The surface that the binder covered, on an HNH endonuclease family protein from an unclassified Pseudomonas, combined the N-terminus, a leucine-rich loop and parts of several helices, including the C-terminal one. It offered hydrophobic side chains, exposed backbone groups and charges of both signs. All structures and binding changes described here were predicted by computation, not observed in an experiment.

Target sequence: MEHIAPSTEPAARPHGYGTYDETFKGEYLNCLGNYLLLSKPHNCAVGNIPFSEKLATYKHTFQQREIATFVSAGGLWDRDAIQVRHDKIVAALMAEL

The binder was a helical miniprotein of 80 residues, with this starting sequence: MRRVMREVARYIVRESERLTKELGRNLEDDDLFDIIEGALDYAQRRLGIRLSRREYDRAARLAQDIAIIMAAYLAAKRAQ

Computed backbone of the complex, before any changes:
Amino acid sequence: MEHIAPSTEPAARPHGYGTYDETFKGEYLNCLGNYLLLSKPHNCAVGNIPFSEKLATYKHTFQQREIATFVSAGGLWDRDAIQVRHDKIVAALMAEL
Amino acid sequence: MRRVMREVARYIVRESERLTKELGRNLEDDDLFDIIEGALDYAQRRLGIRLSRREYDRAARLAQDIAIIMAAYLAAKRAQ
């Protein structure tokens, strides 16, 4: 299971994610808004690479292709992007279950 | 769609628990995709229906989210 914003902050700058403060690490990295399933061929791209590099690989499933629509201002995968996606997932589940 | 998703959720919960015990490891993404496909087939057969392409795609998206929740839950349970 992929963490879109990786659990370990990438060394590269800019990396395209949010600020890895205590809140980001504690509340955003391990939530539905930041999780994604990858196919077997894709699995070797997992890691703490910059977001633009990850996004370029997200093209195999609808969920992967949808990630670009949740980016915040400036094209970042920060806590705002994660929150928007998380809320959409929860709302869809609540409507159907 | 609610009847479909209830059957999908029931299948995912049951099969993810069973497979985790059988394999003795955390479920991988391919395991979850297999469970999702099985859940959609199960729901259609159990309810005697055939989902349209649009309905199937919507159910599959929701099923992915349920499977992710279960995978995270089972991984945490195994770590205890």
């Amino acid at each position: 299971m992929e963490h879109i914003a990786p659990s370990t902050e990438p060394a590269a700058r800019p990396h395209g994610y949010g600020t890895y403060d205590e809140t980001f690490k504690g509340e955003y990295l391990n939530c539905l808004g930041n999780y994604l399933l990858l196919s077997k061929p894709h699995n070797c791209a997992v890691g703490n690479i910059p977001f633009s590099e990850k996004l370029a690989t997200y093209k195999h499933t609808f969920q992967q292709r949808e990630i670009a629509t949740f980016v915040s201002a400036g094209g970042l995968w920060d806590r705002d992007a994660i929150q928007v996606r998380h809320d959409k997932i929860v709302a869809a589940l609540m409507a159907e279950l | 769609m609610r009847r479909v998703m209830r059957e999908v959720a029931r299948y995912i919960v049951r099969e993810s628990e069973r497979l985790t015990k059988e394999l003795g490891r955390n479920l991988e993404d391919d395991d979850l995709f297999d469970i999702i496909e099985g859940a959609l087939d199960y729901a259609q057969r159990r309810l005697g229906i055939r989902l349209s392409r649009r309905e199937y795609d919507r159910a599959a998206r929701l099923a992915q989210d349920i499977a992710i929740i279960m995978a995270a839950y089972l991984a945490a349970k195994r770590a205890q």

Each design was made from the parent sequence, meaning the best one so far, and compared with it. Mutations always refer to the binder, and the residues they touched belong to the target.

The first design combined L62F and A72G in helix 3. L62 had rested against target A92, L93 and E96, while A72 only grazed target M1. Predicted binding was much weaker, and no reliable complex emerged. Phenylalanine may have been too bulky, or glycine may have loosened the helix.

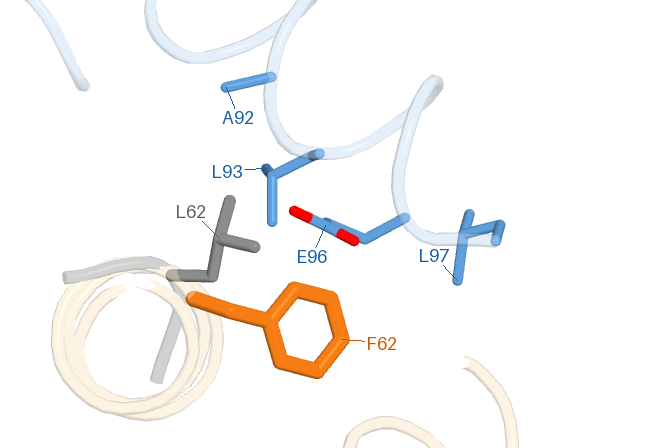
L62F beside target A92, L93, E96 and L97, with the old side chain gray, the new one orange and the target's residues blue. The close-ups each come from a single predicted structure, whose polar contacts are dashed; the text goes by what most predictions agree on, which may be fewer bonds.

Next came R2K and D30T. R2, in helix 1, had touched target E96 and hydrogen-bonded to the backbone of A95; D30, in helix 2, had brushed target S39 and K40. The pair was predicted to be harmless, with no clear gain, and was not kept. K2 still touched E96 and T30 grazed K40, so the lost bond to A95 seemed dispensable.

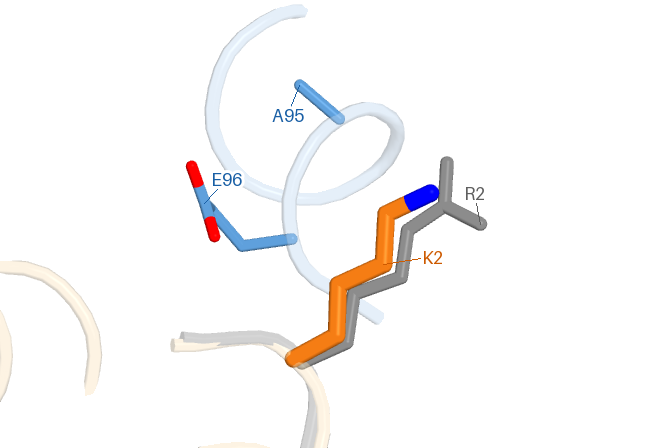
R2K with target A95 and E96.

R61L replaced a helix 3 arginine that lay against target F62. It was predicted to impair binding severely, and the binder could not be placed with confidence. Leucine would ordinarily suit an aromatic neighbor, but this sequence may have depended on arginine's charge or reach.

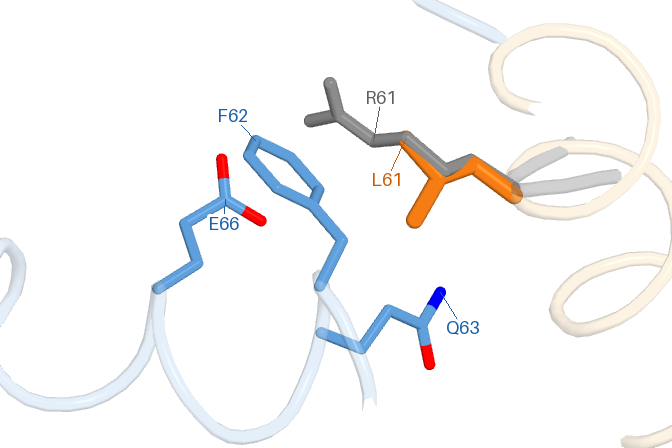
R61L with target F62, Q63 and E66.

R58Y changed a helix 3 residue that had formed a salt bridge with target E96. The mutation was expected to reduce affinity. Tyrosine leaned on E96 and hydrogen-bonded to it, while binder D65 lost contact with target L93. Those contacts, and small gains elsewhere, apparently did not repay the lost charge pair in this sequence.

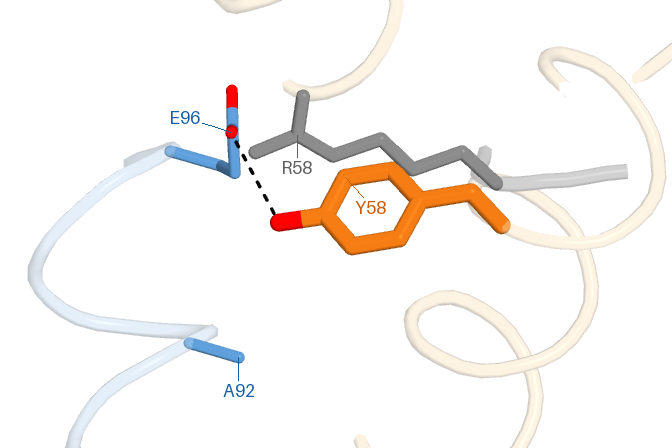
R58Y with target A92 and E96.

S16A and Q64E were made together. S16, in helix 1, had no lasting target contact; Q64, in helix 3, touched target L37 and Q63 and hydrogen-bonded to the latter. Predicted binding was stronger, and this became the parent sequence. E64 kept both neighbors, though without the hydrogen bond in this model, and binder F33 gained contact with target S39 and T61. A16 stayed off the interface but may have stabilized its helix, so either mutation could have contributed.

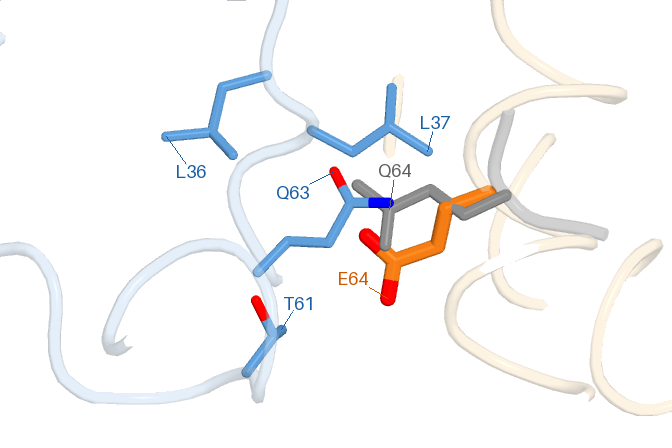
Q64E with target L36, L37, T61 and Q63.

The next design paired R2W with D29M. R2 had engaged target A95 and E96, while D29, in helix 2, lay against target L37 and hydrogen-bonded to the backbone of target M1 and L38. The result was expected to be a far weaker binder, and it had no dependable binding arrangement. Methionine cannot reproduce aspartate's hydrogen bonds, a plausible cause, although the bulky tryptophan may also have interfered.

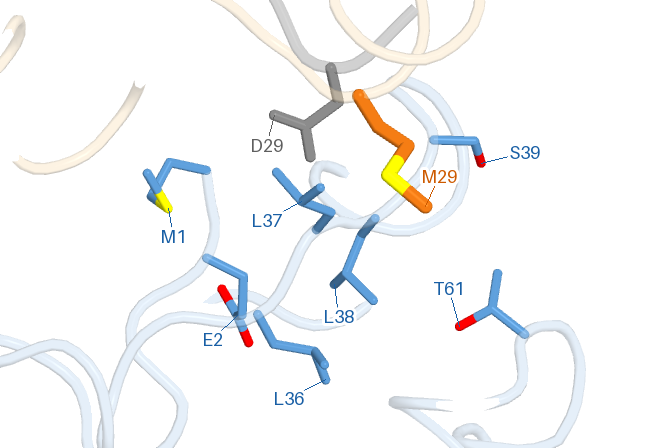
D29M with target M1, L37, L38 and neighboring residues.

R61H and E64L both altered helix 3. In this parent, R61 touched target F62, made a backbone hydrogen bond with Q63 and formed a salt bridge with E66, near the like charge of K88. E64 lay against target L37 and Q63. The pair was predicted to be very harmful, leaving the binder's position uncertain. Removing either charged side chain could have been responsible.

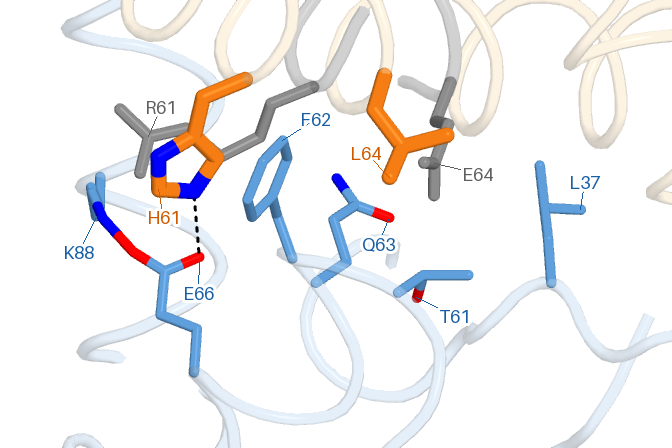
R61H and E64L with target L37, F62, Q63, E66 and K88.

R58Y was then made in the parent carrying A16 and E64, again replacing the salt bridge to target E96. It was expected to enhance affinity and was carried forward. As before, tyrosine touched E96 and hydrogen-bonded to it, but now binder R2 also gained a backbone hydrogen bond with E96. Tyrosine's own contacts did not explain the reversal, which suggested that its value depended on the surrounding sequence.

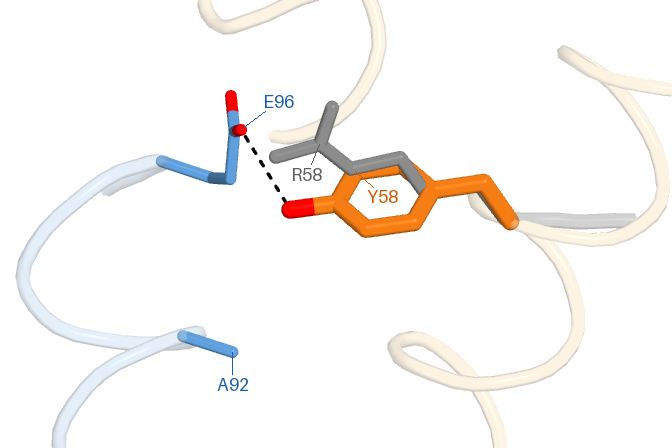
R58Y with target A92 and E96.

R6Y and Y58I followed. R6, in helix 1, had only skimmed target E96 and L97, whereas Y58 was hydrogen-bonded to E96. Predicted binding was much weaker. Neither new residue held a target contact, and binder R2 lost its backbone bond with E96. Isoleucine lacks tyrosine's reach and hydroxyl, making it the likelier cause, though it was not tested alone.

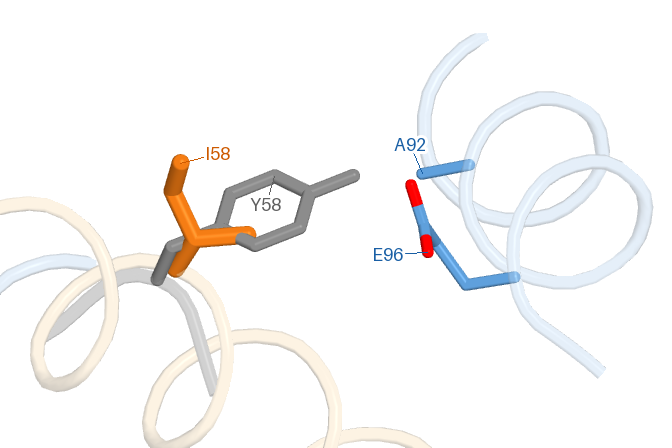
Y58I with target A92 and E96.

Another design combined R6S, Y58R and D65L. R6 and Y58 had the contacts just described, and D65, in helix 3, touched target I89 and hydrogen-bonded to Q63. These mutations were predicted to impair binding greatly, and no trustworthy complex was found. Returning to arginine undid an earlier gain, and leucine may have crowded the space beside I89, but the effects could not be separated.

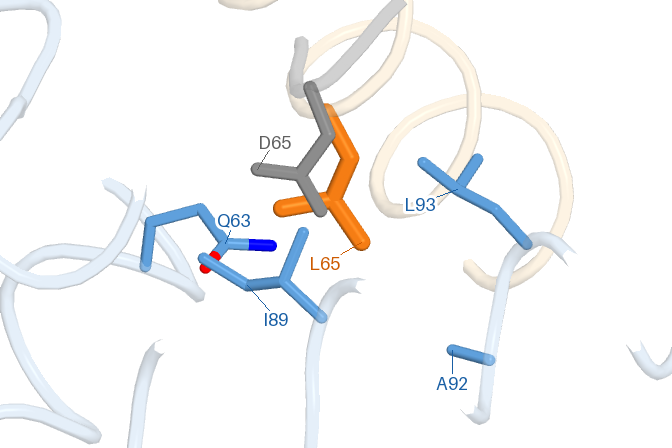
D65L with target Q63, I89, A92 and L93.

F33E, R61E and D65F came next. F33, in helix 2, had covered target L37, L38 and T61; R61 engaged target Q63 and E66; and D65 touched target Q63 and I89. Together they were expected to reduce affinity sharply. E33 retained only L37, E61 faced the like charge of E66, and F65 reached target L32 and I89 without bonding to Q63. Repulsion and lost hydrophobic cover probably outweighed the contacts gained.

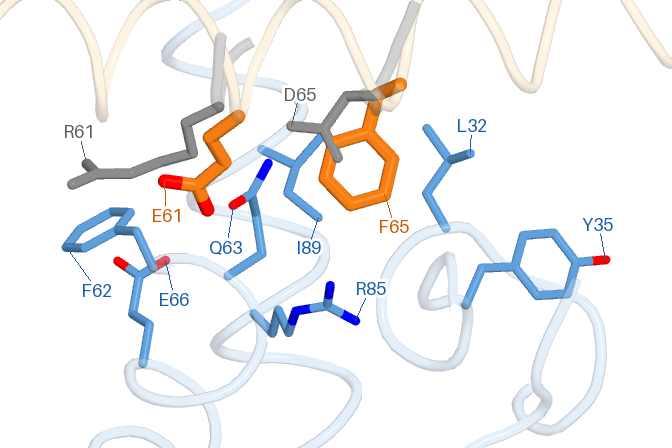
R61E and D65F with target L32, F62, Q63, E66 and I89.

R61L, D65A and A72L were introduced together. R61 had its salt bridge to target E66, D65 its hydrogen bond to target Q63, and A72 no persistent contact. The combination was predicted to improve binding and became the parent sequence. L61 rested against target F62 and Q63, A65 lightly touched target L32, I89 and L93, and L72 reached target M1 and Y35. Elsewhere, binder Y58 gained target A92, binder L62 gained L93, and binder E64 hydrogen-bonded to the L37 backbone.

Helix 3 now presented a more hydrophobic face, which probably suited this patch. R61L had been very unfavorable alone in the starting sequence, perhaps because it removed a positive partner near binder D65, which was now also gone. No single mutation could be given the credit.

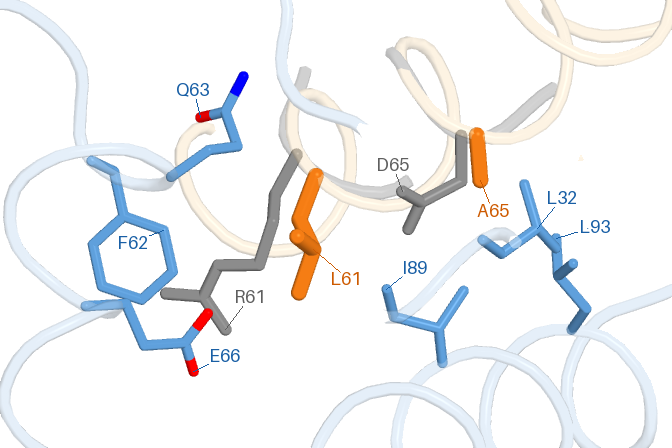
R61L and D65A with target L32, F62, Q63, E66, I89 and L93.

D29M, D30N and E64W altered residues facing the target's leucine-rich loop. D29 had bonded to the backbone of target M1 and L38, D30 had grazed target S39 and K40, and E64 had bonded to target Q63 and the L37 backbone. Predicted binding was far weaker, with no well-defined placement. The likely cost was the loss of both carboxylates that held the target's backbone.

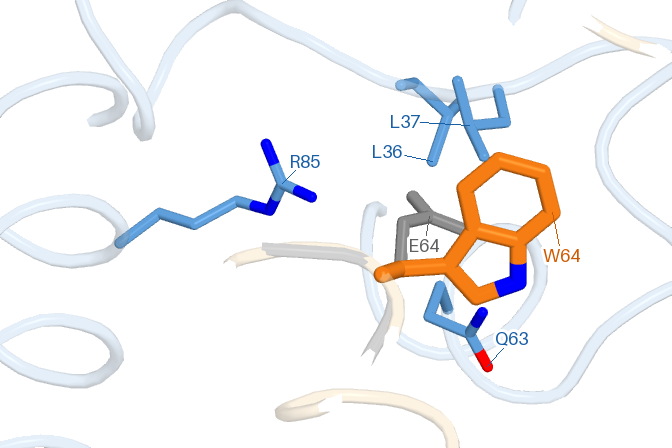
E64W, laid onto the earlier design's pose, with target L36, L37, Q63 and R85.

The following design carried D29S, L61E and I68L. D29 had its backbone bonds, L61 touched target F62 and Q63, and I68, in helix 3, sat against target M1, Y35 and L37. It was expected to be a weaker binder. S29 kept the bond to L38 but not to M1. E61 left F62 and formed a salt bridge with target K88, but lay near the negative E66. L68 exchanged target L37 for target L32. Any of these trades might have cost affinity.

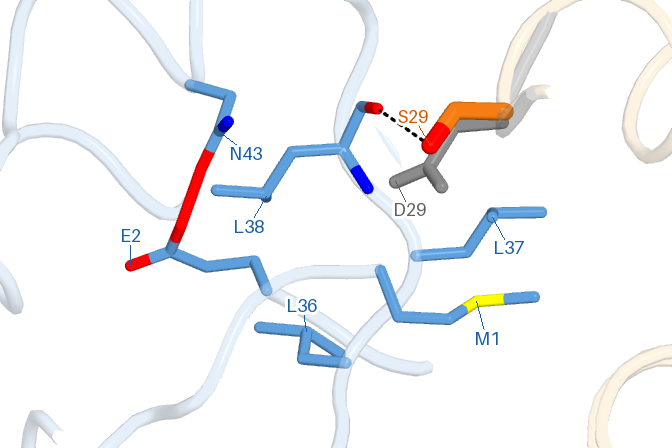
D29S with target M1, L37, L38 and neighboring residues.

I68V alone shortened the side chain lying against target M1, Y35 and L37. This was predicted to be harmful. Valine kept the same neighbors, but with one carbon fewer it probably filled the space less well.

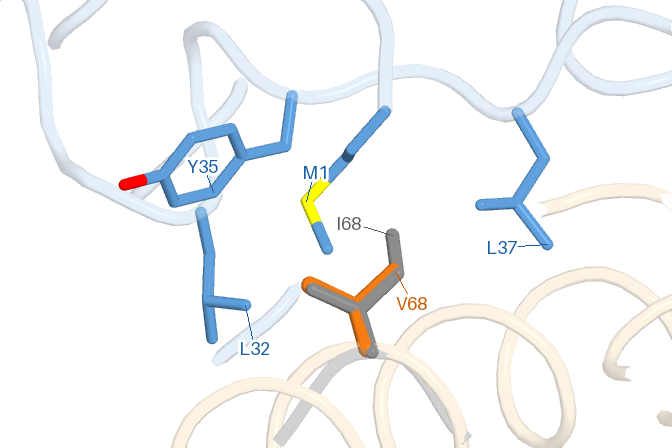
I68V with target M1, L32, Y35 and L37.

E64D shortened the residue that hydrogen-bonded to target Q63 and the L37 backbone. The mutation was expected to reduce affinity. Aspartate still touched both and bonded to Q63, but lost the backbone bond. Since the charge was unchanged, reach seemed to matter.

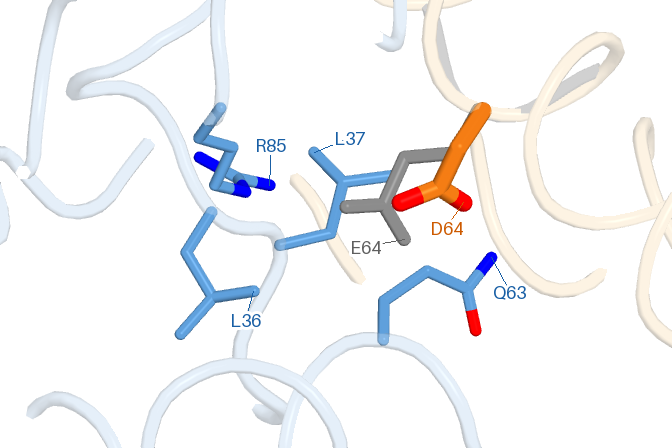
E64D with target L36, L37, Q63 and R85.

E64L put a nonpolar side chain in place of that same hydrogen-bonding glutamate. Predicted binding was much weaker, and the complex could not be modelled reliably. Leucine can form neither side-chain bond, which may explain why it fared worse than aspartate. It might also have sufficed to cause the earlier result with R61H.

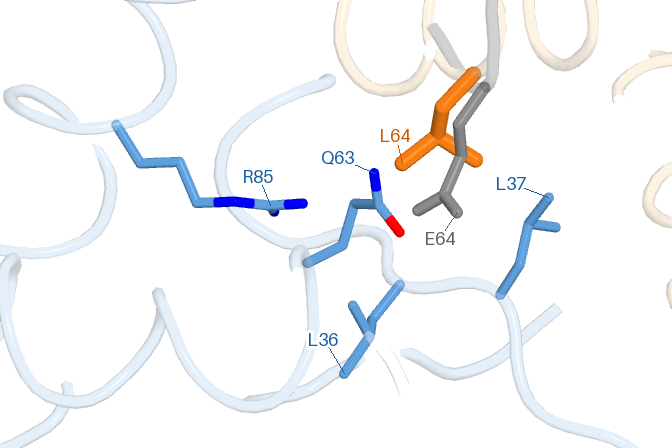
E64L with target L36, L37, Q63 and R85.

F33L replaced the ring lying against target L37 and L38. It was predicted to be harmless but brought no clear benefit, so the parent sequence stayed. L33 kept only L37, while binder I68 gained contact with target L32. An aromatic ring did not appear essential here.

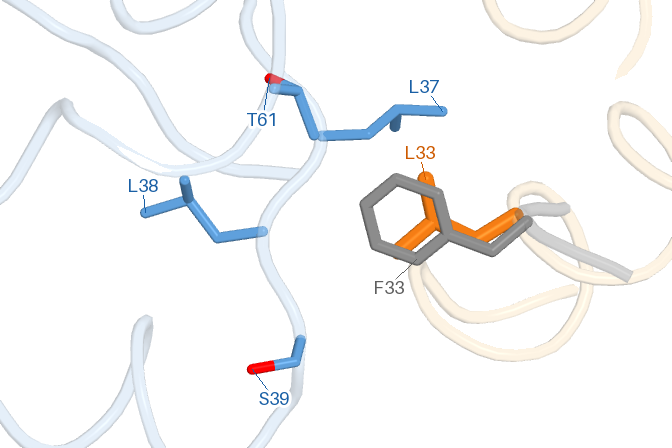
F33L with target L37, L38, S39 and T61.

R6Y, Y58F and L62K were then combined. R6 had grazed target L97, Y58 touched target A92 and bonded to E96, and L62 lay against target A92, L93 and E96. The set was predicted to impair binding severely. Y6 made no lasting contact, and F58, lacking the hydroxyl, left E96 for target F62. K62 kept its neighbors and formed a salt bridge with E96, but binder I66 lost target L97. The new charge pair probably could not offset the lost tyrosine bond and a charge placed beside hydrophobic residues.

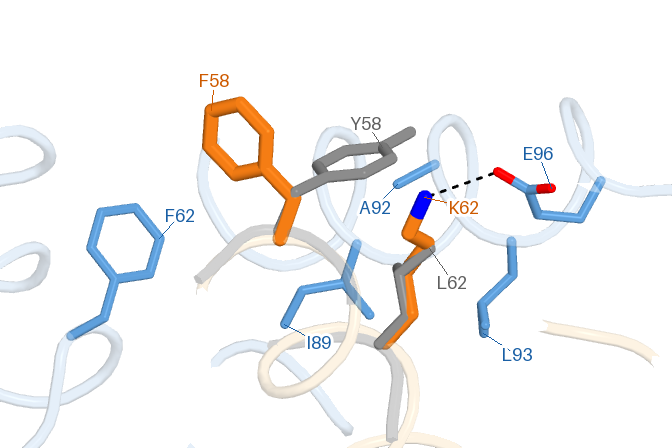
L62K and Y58F with target F62, I89, A92, L93 and E96.

The best design overall carried S16A, R58Y, R61L, Q64E, D65A and A72L. Its modelled interface was confident, and it was expected to be a much stronger binder than the starting sequence.

Final sequence: MRRVMREVARYIVREAERLTKELGRNLEDDDLFDIIEGALDYAQRRLGIRLSRREYDYAALLAEAIAIIMALYLAAKRAQ

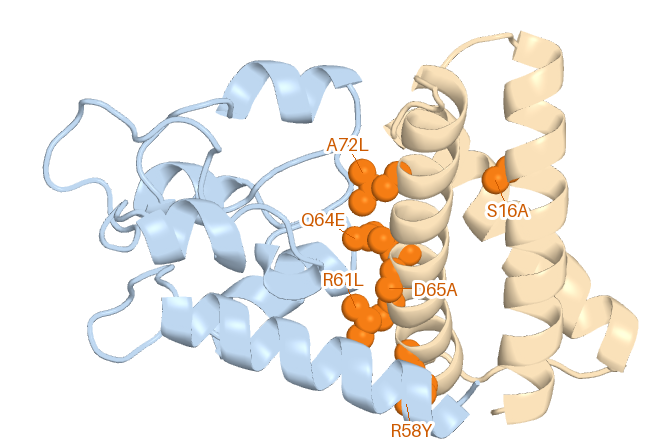
The whole final complex, with the target pale blue, the binder pale orange and the side chains that differ from the start as orange spheres.

The predictions favored a hydrophobic helix 3 face flanked by well-placed hydrogen bonds. On that face, binder L62 and I66 covered the target's C-terminal helix around L93, binder L61 met target F62, and binder I68 and L72 lay against target M1 and Y35. Position 68 did better with isoleucine than valine. Leucines at 61 and 72 were favored as a set with a small alanine at 65. In helix 2, position 33 accepted either phenylalanine or leucine against target L37.

Among polar residues, the clearest predicted preference was for glutamate at binder position 64, long enough to reach both target Q63 and the L37 backbone. Tyrosine at 58 was favored against target E96, but only once A16 and E64 were present. Aspartate at 29, bonded to the backbone of target M1 and L38, appeared worth keeping, although it was never changed alone.

The predictions argued against shortening position 64 or making it nonpolar. Less certainly, because these mutations came with others, they disfavored methionine at 29, a side chain unable to hydrogen-bond at 58, glutamate at 61 near target E66, an aromatic or charged residue at 62, and a large one at 65.